# Mutations in a minibinder against a Tyr recombinase domain-containing protein

The target was a bacterial Tyr recombinase domain-containing protein.

Target sequence: MARYAVEHIWEGKKEYFLIRDHQSWQMVLLPSKYLTHLIRANRSPNTVGRRAKSIRFYLEYLNETELELSQVAEQEFQEQYEHYVGFLHWLKAGNHLNDKKEKLPSNKTCNAYLKDVFRFFCFLELEADMERLKVLYYDSFTTHDSIGVKRKLRFRSFNGYLKEEERNVRPAEHNEILELLKQCTNCRDQLLIMLLAETGYRIGEILGVDYTRDIDYERHTIRVFFRDDNENRARAKNAAYRKAKISDATFQFLLFYLSKYRELLQHQQMLFVNIEGETKGKALQVDAVYRMLERMEKKTGIHTTPHMLRRYFGNMRRDAGWPLEMISEAYGHKHTDTTIKYLNIVDDQLMEASDQYYAKHSVLYDVEKLL

Starting binder sequence: SSKKFEEVFYKMMKEIYRLMKKALEKYKKERKEETRELLEFYADIAKSELDRLPKDELSKEVKKLIKEVEEELKK

The predicted pose of the binder on its target:
């Protein structure tokens, strides 16, 4: 049963929002003061209503975690960060919903609720002398105005938002890869999928591999670097020189591939070539790979892209405990913040930390009795 | 390019020899089906490509090892 409710009050034609505590029957002062401030500052009732809802959800979360607003503000960075990540997971699981059949919120919706909560804390900082949240750091970016003058814009940022969903944002799943490999009709496509999943290389980098120069047959490594002399004209965008070690099983399959396609490979240097048709023996092109994966999707129902296979690589290494810097090196990212955004690694590390925290503190809530 | 391919092919066969030898030692010790399948795989590739090796020490060692593998797999 929800402890808090948003109350609508009309003064003439003007709608106000208050939050009521149904245990004490008292108005919750600070949230109600904030909501009243927004109305008097001429924010639309729809905007204020959405913020009221977000704050009510957060108050329910505080009630379940037995915390007060001031106690959260006083927490050290790590504990405060885990608190707000915990709120995002609590929302994502639907714990704010009254009806278990209600649709679970998207990551974007959960993030929007938390953004509203952070706006409320910024108000508290000014109006209630509340300590500034440590998880809200200042960030900036440089832009140019219409006359070319540099400007540094500052804003408050939170590094723990959920990754907002897109159809193709997810990594490929291991079972999907196994089914794709089972359904391939030739070993070239099988090898291609394995290498994408095991190297973290972009499709252009894989298709640019020169089997005479780029494979170390003793160490089972494949290297990539910028080059403009390969025949398929594939380029590694922003590629640095780097190497990837592949599994012994995939290397075994590479040896099989080289032996099987000896006649096509011996007169040119690209690892991947067309194996049939009028273009037989010519370098395999990126669009042909996408067409192959589209045919696989039609056959299997499994949507997979080279990007998704690359994300599978990163997730498996993170799950195996690889530090961010190592994954970034494998991906060829010059800046680790690119890898963070690409894999949402900080969020996942915080999710794991939150899971460990809640496993240790599960008795505090006894959620099973509330169900 | 044909010369570069033959250099790669030679390196490939050196690695197949090494891997087959390693797998044979493991199979003699543990007799696992997975290792048996791996030995058969390497031996099949090595046999199919043996005639294309230069007649040097590697080709002699590969031929010898293939025979050893085949005899061990009969046990």
């Amino acid at each position: 049963m929800a402890r808090y409710a948003v109350e609508h009050i009309w003064e003439g034609k003007k709608e106000y929002f208050l939050i009521r505590d149904h245990q004490s029957w008292q108005m919750v002062l600070l949230p109600s003061k904030y909501l009243t401030h927004l109305i008097r500052a001429n924010r639309s009732p729809n905007t204020v209503g959405r913020r009221a809802k977000s704050i009510r959800f957060y108050l329910e979360y505080l009630n379940e975690t037995e915390l007060e607003l001031s106690q959260v503000a006083e927490q050290e960075f790590q504990e405060q960060y885990e608190h707000y990540v915990g709120f995002l997971h609590w929302l994502k699981a639907g714990n704010h919903l009254n009806d278990k059949k209600e649709k679970l919120p998207s990551n974007k919706t959960c993030n929007a609720y938390l953004k509203d909560v952070f706006r409320f804390f910024c108000f508290l900082e000014l109006e209630a002398d509340m300590e500034r949240l440590k998880v809200l750091y200042y960030d900036s970016f440089t832009t140019h105005d219409s006359i070319g003058v540099k400007r540094k814009l500052r804003f408050r940022s939170f590094n723990g938002y959920l990754k907002e969903e897109e159809r193709n944002v997810r990594p490929a799943e291991h079972n999907e890869i196994l089914e794709l490999l089972k359904q391939c009709t030739n070993c070239r496509d099988q090898l291609l999928i394995m290498l994408l999943a095991e190297t973290g290389y972009r499709i252009g980098e894989i298709l640019g591999v020169d089997y005479t120069r780029d494979i170390d047959y003793e160490r089972h490594t494949i290297r990539v670097f910028f080059r403009d002399d390969n025949e398929n004209r594939a380029r590694a965008k922003n590629a640095a020189y780097r190497k990837a070690k592949i599994s012994d099983a995939t290397f075994q399959f590479l040896l099989f591939y080289l032996s099987k396609y000896r006649e096509l490979l011996q007169h040119q240097q690209m690892l991947f070539v067309n194996i049939e048709g009028e273009t037989k023996g010519k370098a395999l092109q990126v669009d042909a790979v996408y067409r192959m994966l589209e045919r696989m999707e039609k056959k299997t129902g499994i949507h997979t892209t080279p990007h998704m296979l690359r994300r599978y690589f990163g997730n498996m290494r993170r799950d195996a405990g690889w530090p961010l810097e190592m994954i970034s090196e494998a991906y060829g990212h010059k800046h680790t913040d690119t890898t963070i955004k690409y894999l949402n690694i900080v969020d996942d590390q915080l999710m794991e930390a939150s899971d460990q925290y809640y496993a240790k503190h599960s008795v505090l809530y006894d959620v099973e009795k509330l169900l | 390019s044909s010369k570069k391919f033959e250099e790669v092919f030679y390196k490939m066969m050196k690695e197949i020899y090494r891997l087959m030898k390693k797998a044979l030692e493991k199979y003699k010790k543990e007799r696992k089906e997975e290792t048996r399948e791996l030995l058969e795989f390497y031996a099949d590739i090595a046999k199919s490509e043996l005639d294309r090796l230069p007649k040097d020490e590697l080709s002699k060692e590969v031929k010898k090892l293939i025979k050893e593998v085949e005899e061990e797999l009969k046990k």

All structures here were predicted, and every binding outcome was computed from them rather than measured.

## Trial 1: E to Q at position 6

In the starting design, the first baseline, binder E6 formed a salt bridge with target R262. With Q there, predicted affinity stayed about level. Q6 only grazed R262, while binder Y42 settled against target Q252. The salt bridge therefore seemed dispensable. The baseline was unchanged.

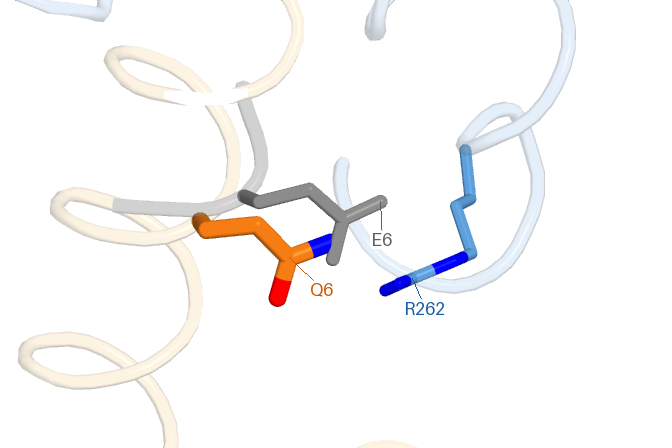
E to Q at binder position 6 beside target R262, with the old side chain gray, the new one orange and the target's residues blue. Only one of the repeated predictions is pictured each time, with dashes for its possible hydrogen bonds; a bond that most other predictions lack is treated as absent in the text.

## Trial 2: E to K at position 49

Binder E49, on helix 2, hydrogen-bonded to target S259 and formed a salt bridge with R262. Introducing K lowered predicted affinity, and the mutation was dropped. The variant could not be placed reliably on the target. Reversing the charge probably replaced attraction to R262 with repulsion.

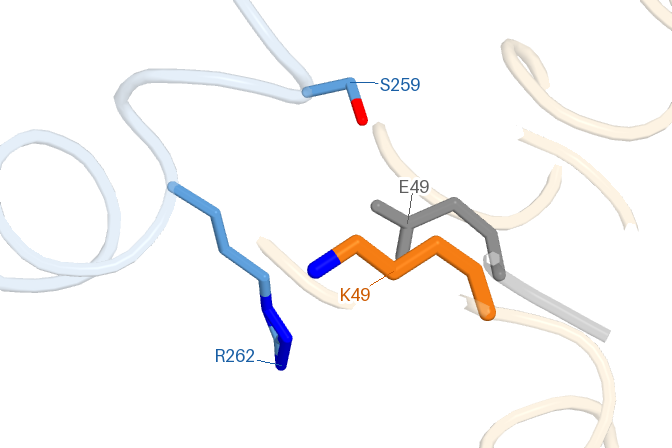
E to K at binder position 49, with target S259 and R262.

## Trial 3: Y to H at position 42 and R to D at position 52

Binder Y42 lightly brushed target Q252. Binder R52 lay against target R262, despite their shared positive charge, and formed a salt bridge with target E263. Under both mutations, the modelled interface became neither clearly stronger nor weaker, and neither was kept.

H42 packed against Q252 and hydrogen-bonded to it, and D52 formed a salt bridge with R262. Binder E15 also reached target L255, and binder K22 paired with target D248. These additions may have merely offset the lost E263 bridge, but the two mutations' effects could not be separated.

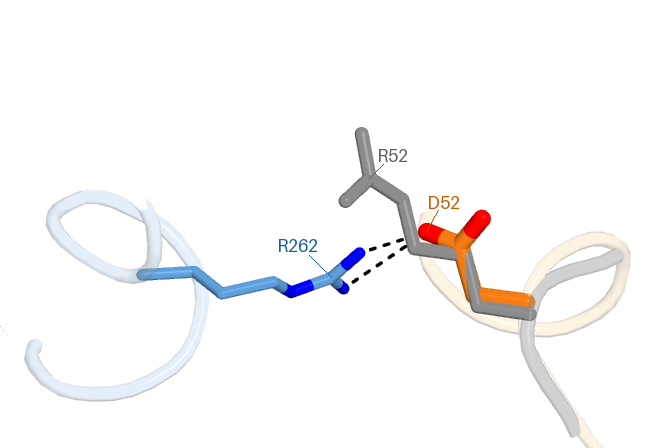
R to D at binder position 52 near target R262, with the old binder overlaid on the new pose.

## Trial 4: L to G at position 19

Binder L19, on helix 1, made marginal contact with target H220 and L255. According to the model, G likely had little effect on binding, so the baseline stood. G19 had no consistent target contact, although binder E15 gained packing against target H220 and L255, and binder Y42 against target Q252. The leucine's light contacts apparently contributed little.

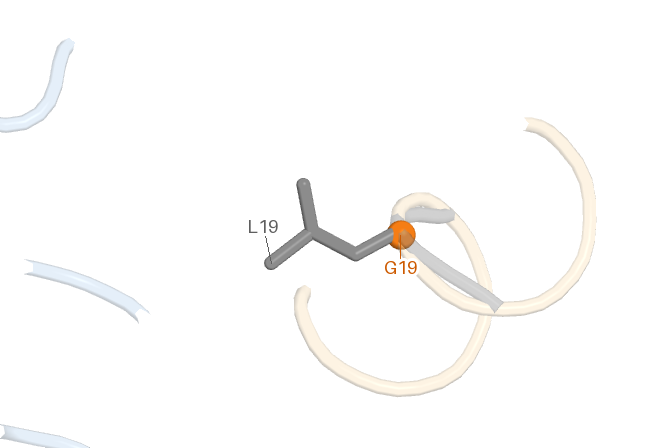
L to G at binder position 19, with the old binder overlaid on the new pose and no target residue near enough to draw.

## Trial 5: V to R at position 8

Binder V8, on helix 1, nestled against target Y211, T212 and Y217. The substitution sharply reduced predicted affinity and was discarded. No dependable bound arrangement emerged. A long, charged side chain probably fitted poorly where a compact, nonpolar one had met the two tyrosines.

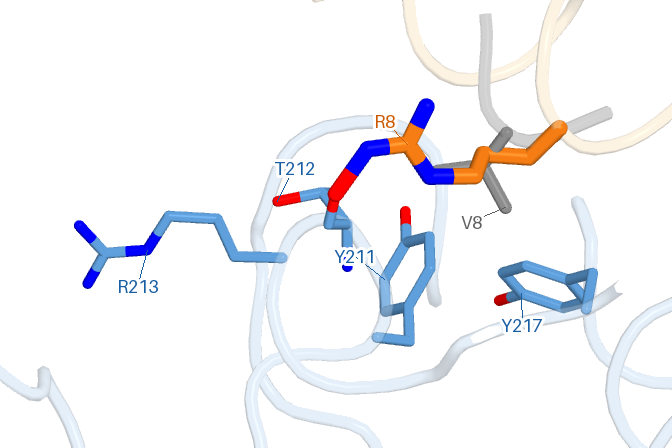
V to R at binder position 8, with target Y211, T212, R213 and Y217.

## Trial 6: L to N at position 19

This mutation put a polar amide where binder L19 had skimmed target H220 and L255. The prediction flagged an affinity loss, so L19 stayed. The variant's placement was uncertain, leaving no contacts to explain the result. Since glycine had been tolerated, neither lost leucine contacts nor low helix propensity seemed a sufficient cause. An amide lacking hydrogen-bond partners was one possibility.

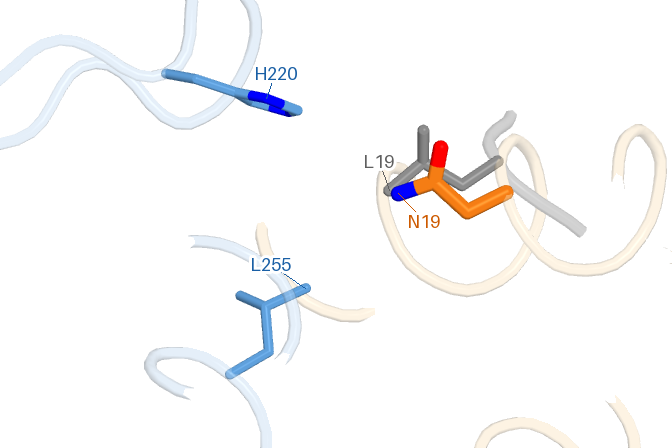
L to N at binder position 19, with target H220 and L255.

## Trial 7: S to T at position 2

Binder S2, at the start of helix 1, only just reached target Q266. The T variant's computed affinity remained close to the baseline, which was retained. T2 made the same faint contact, suggesting that an extra methyl group mattered little at this edge.

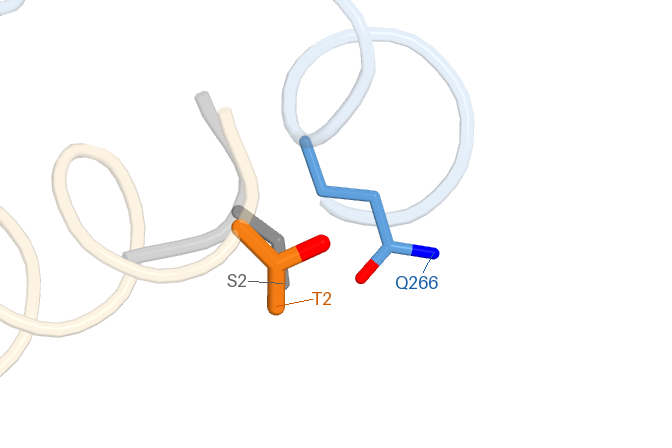
S to T at binder position 2, with target Q266.

## Trial 8: F to W at position 41

Binder F41, on helix 2, rested on Q252 and F256 of a target helix. With W in its place, the predicted interface was about as strong as before, and F41 was retained. W41 met Q252 and F253, while binder Y42 gained packing and a hydrogen bond with Q252. The larger ring seemed to trade one aromatic partner for another without net benefit.

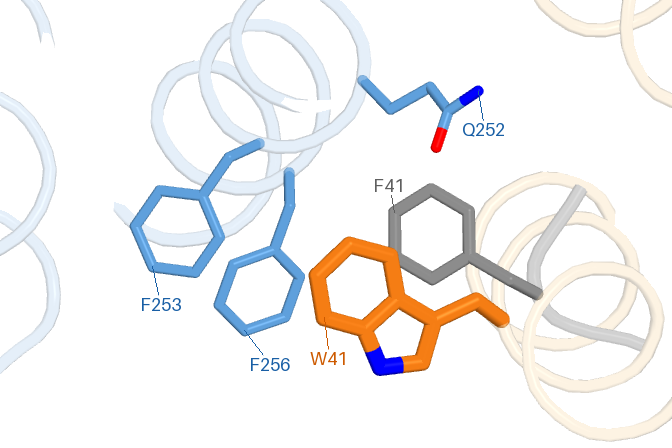
F to W at binder position 41, with target Q252, F253 and F256.

## Trial 9: V to Q at position 8

An uncharged polar side chain replaced binder V8, which had touched target Y211, T212 and Y217. The modelled interface became weaker, and the mutation was set aside. The new contacts could not be assigned with confidence. Together with the arginine result, this suggested that extra length or polarity was unwelcome here even without a charge.

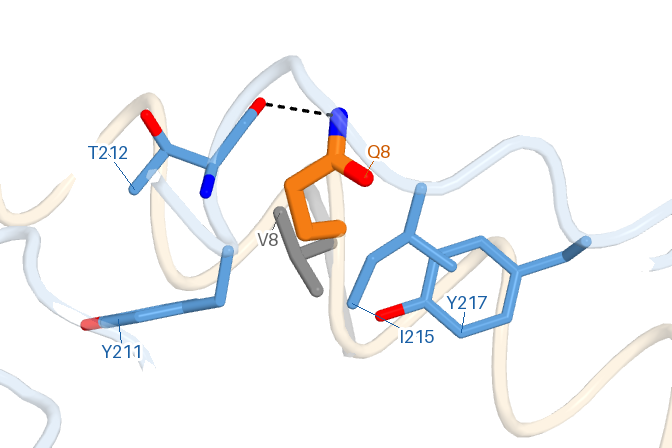
V to Q at binder position 8, with target Y211, T212, I215 and Y217.

## Trial 10: R to K at position 52

Binder R52 leaned on target R262 and formed a salt bridge with target E263. By the model's account, K likely enhanced binding, and this variant became the baseline. K52 still lay against the like-charged R262 and lacked the E263 bridge, so the contacts did not explain the gain.

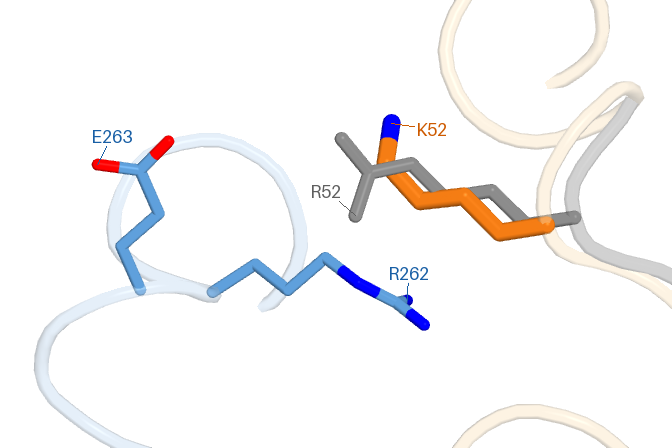
R to K at binder position 52, with target R262 and E263.

## Trial 11: Y to L at position 42

In the new baseline, binder Y42 packed against target Q252. The substitution greatly enhanced predicted affinity and was carried forward alongside K52. L42 held no persistent target contact in this structure, so direct contacts offered no explanation. Leucine favors helices and may have steadied helix 2, or removing the ring may have eased the fit.

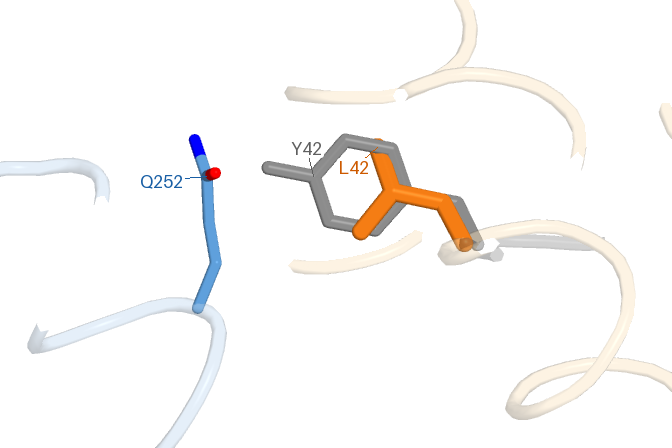
Y to L at binder position 42, with target Q252.

## Trial 12: V to A at position 8 and L to T at position 38

Binder V8 sat against target Y211, T212 and Y217, while binder L38, on helix 2, grazed target Q252. The prediction flagged an affinity gain for the pair, and both joined the baseline.

A8 kept the contacts with Y211 and T212, and T38 hydrogen-bonded to target E368. Binder F9, M12 and L19 gained packing against target Y211, Y217 and H220, respectively. Alanine may have let helix 1 settle closer, and the threonine hydroxyl suited an acidic partner, but neither mutation was tested alone.

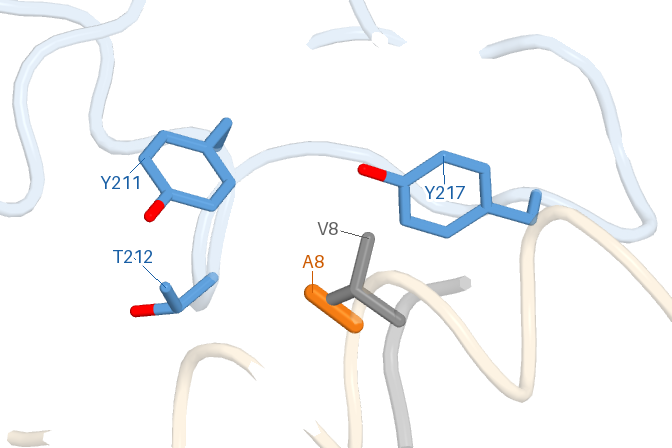
V to A at binder position 8, with target Y211, T212 and Y217.

## Trial 13: F to S at position 5 and K to N at position 11

On helix 1, binder F5 contacted target Y211, R262, L265 and Q266, and binder K11 lay on target Y217. The double variant's predicted affinity roughly matched the baseline, and neither mutation was adopted.

S5 hydrogen-bonded to Y211 and the backbone of Q266, and still packed against Q266. N11 stayed on Y217, and binder F9 reached Q266. The new polar contacts may have compensated for the lost aromatic packing.

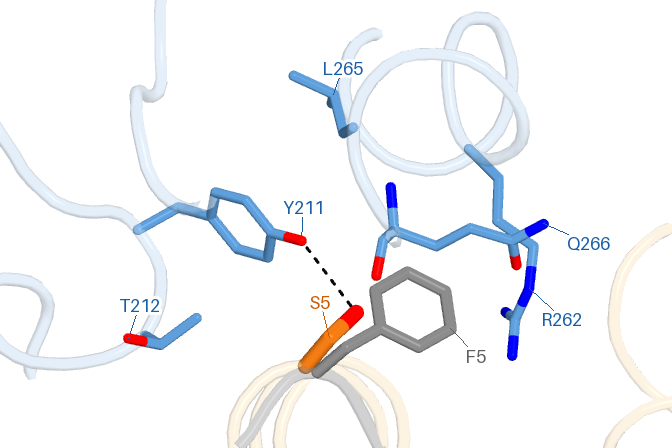
F to S at binder position 5, with target Y211, T212, R262, L265 and Q266.

## The final design and what the target favored

The best design came from trial 12 and was predicted to bind far better than the start. It carried V to A at position 8, L to T at position 38, Y to L at position 42 and R to K at position 52.

Final binder sequence: SSKKFEEAFYKMMKEIYRLMKKALEKYKKERKEETRETLEFLADIAKSELDKLPKDELSKEVKKLIKEVEEELKK

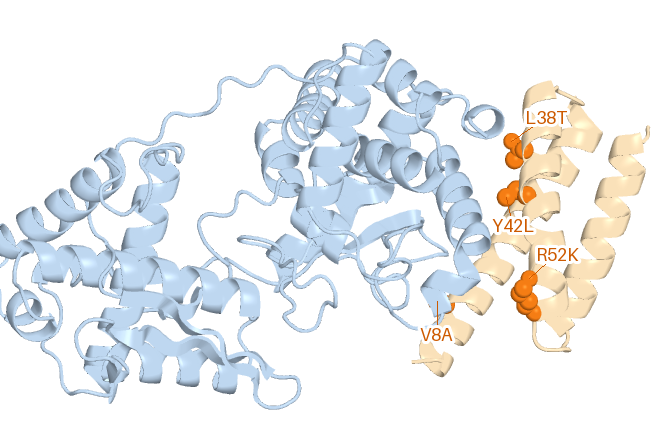
The final complex, with the target pale blue, the binder pale orange and side chains that differ from the start as orange spheres.

In this confidently modelled interface, binder F5, A8, F9, M12 and I16 formed a nonpolar face on helix 1 over target Y211, Y217, L255 and L258, with binder E15 hydrogen-bonding to target H220. On helix 2, binder F41, L42 and I45 covered target Q252, F253, L255 and F256. Binder S48 and E49 hydrogen-bonded to target S259, and E49 also paired with target R262.

The predictions favored a small nonpolar side chain at binder position 8, an acid at 49, leucine over tyrosine at 42 and lysine over arginine at 52. Threonine at 38 was favored in combination with alanine at 8, and either F or W served at 41. Positions 2 and 6 tolerated conservative changes, and 5 and 11 accepted smaller polar residues together. The predictions argued against long polar or charged residues at 8, a positive charge at 49 and asparagine at 19.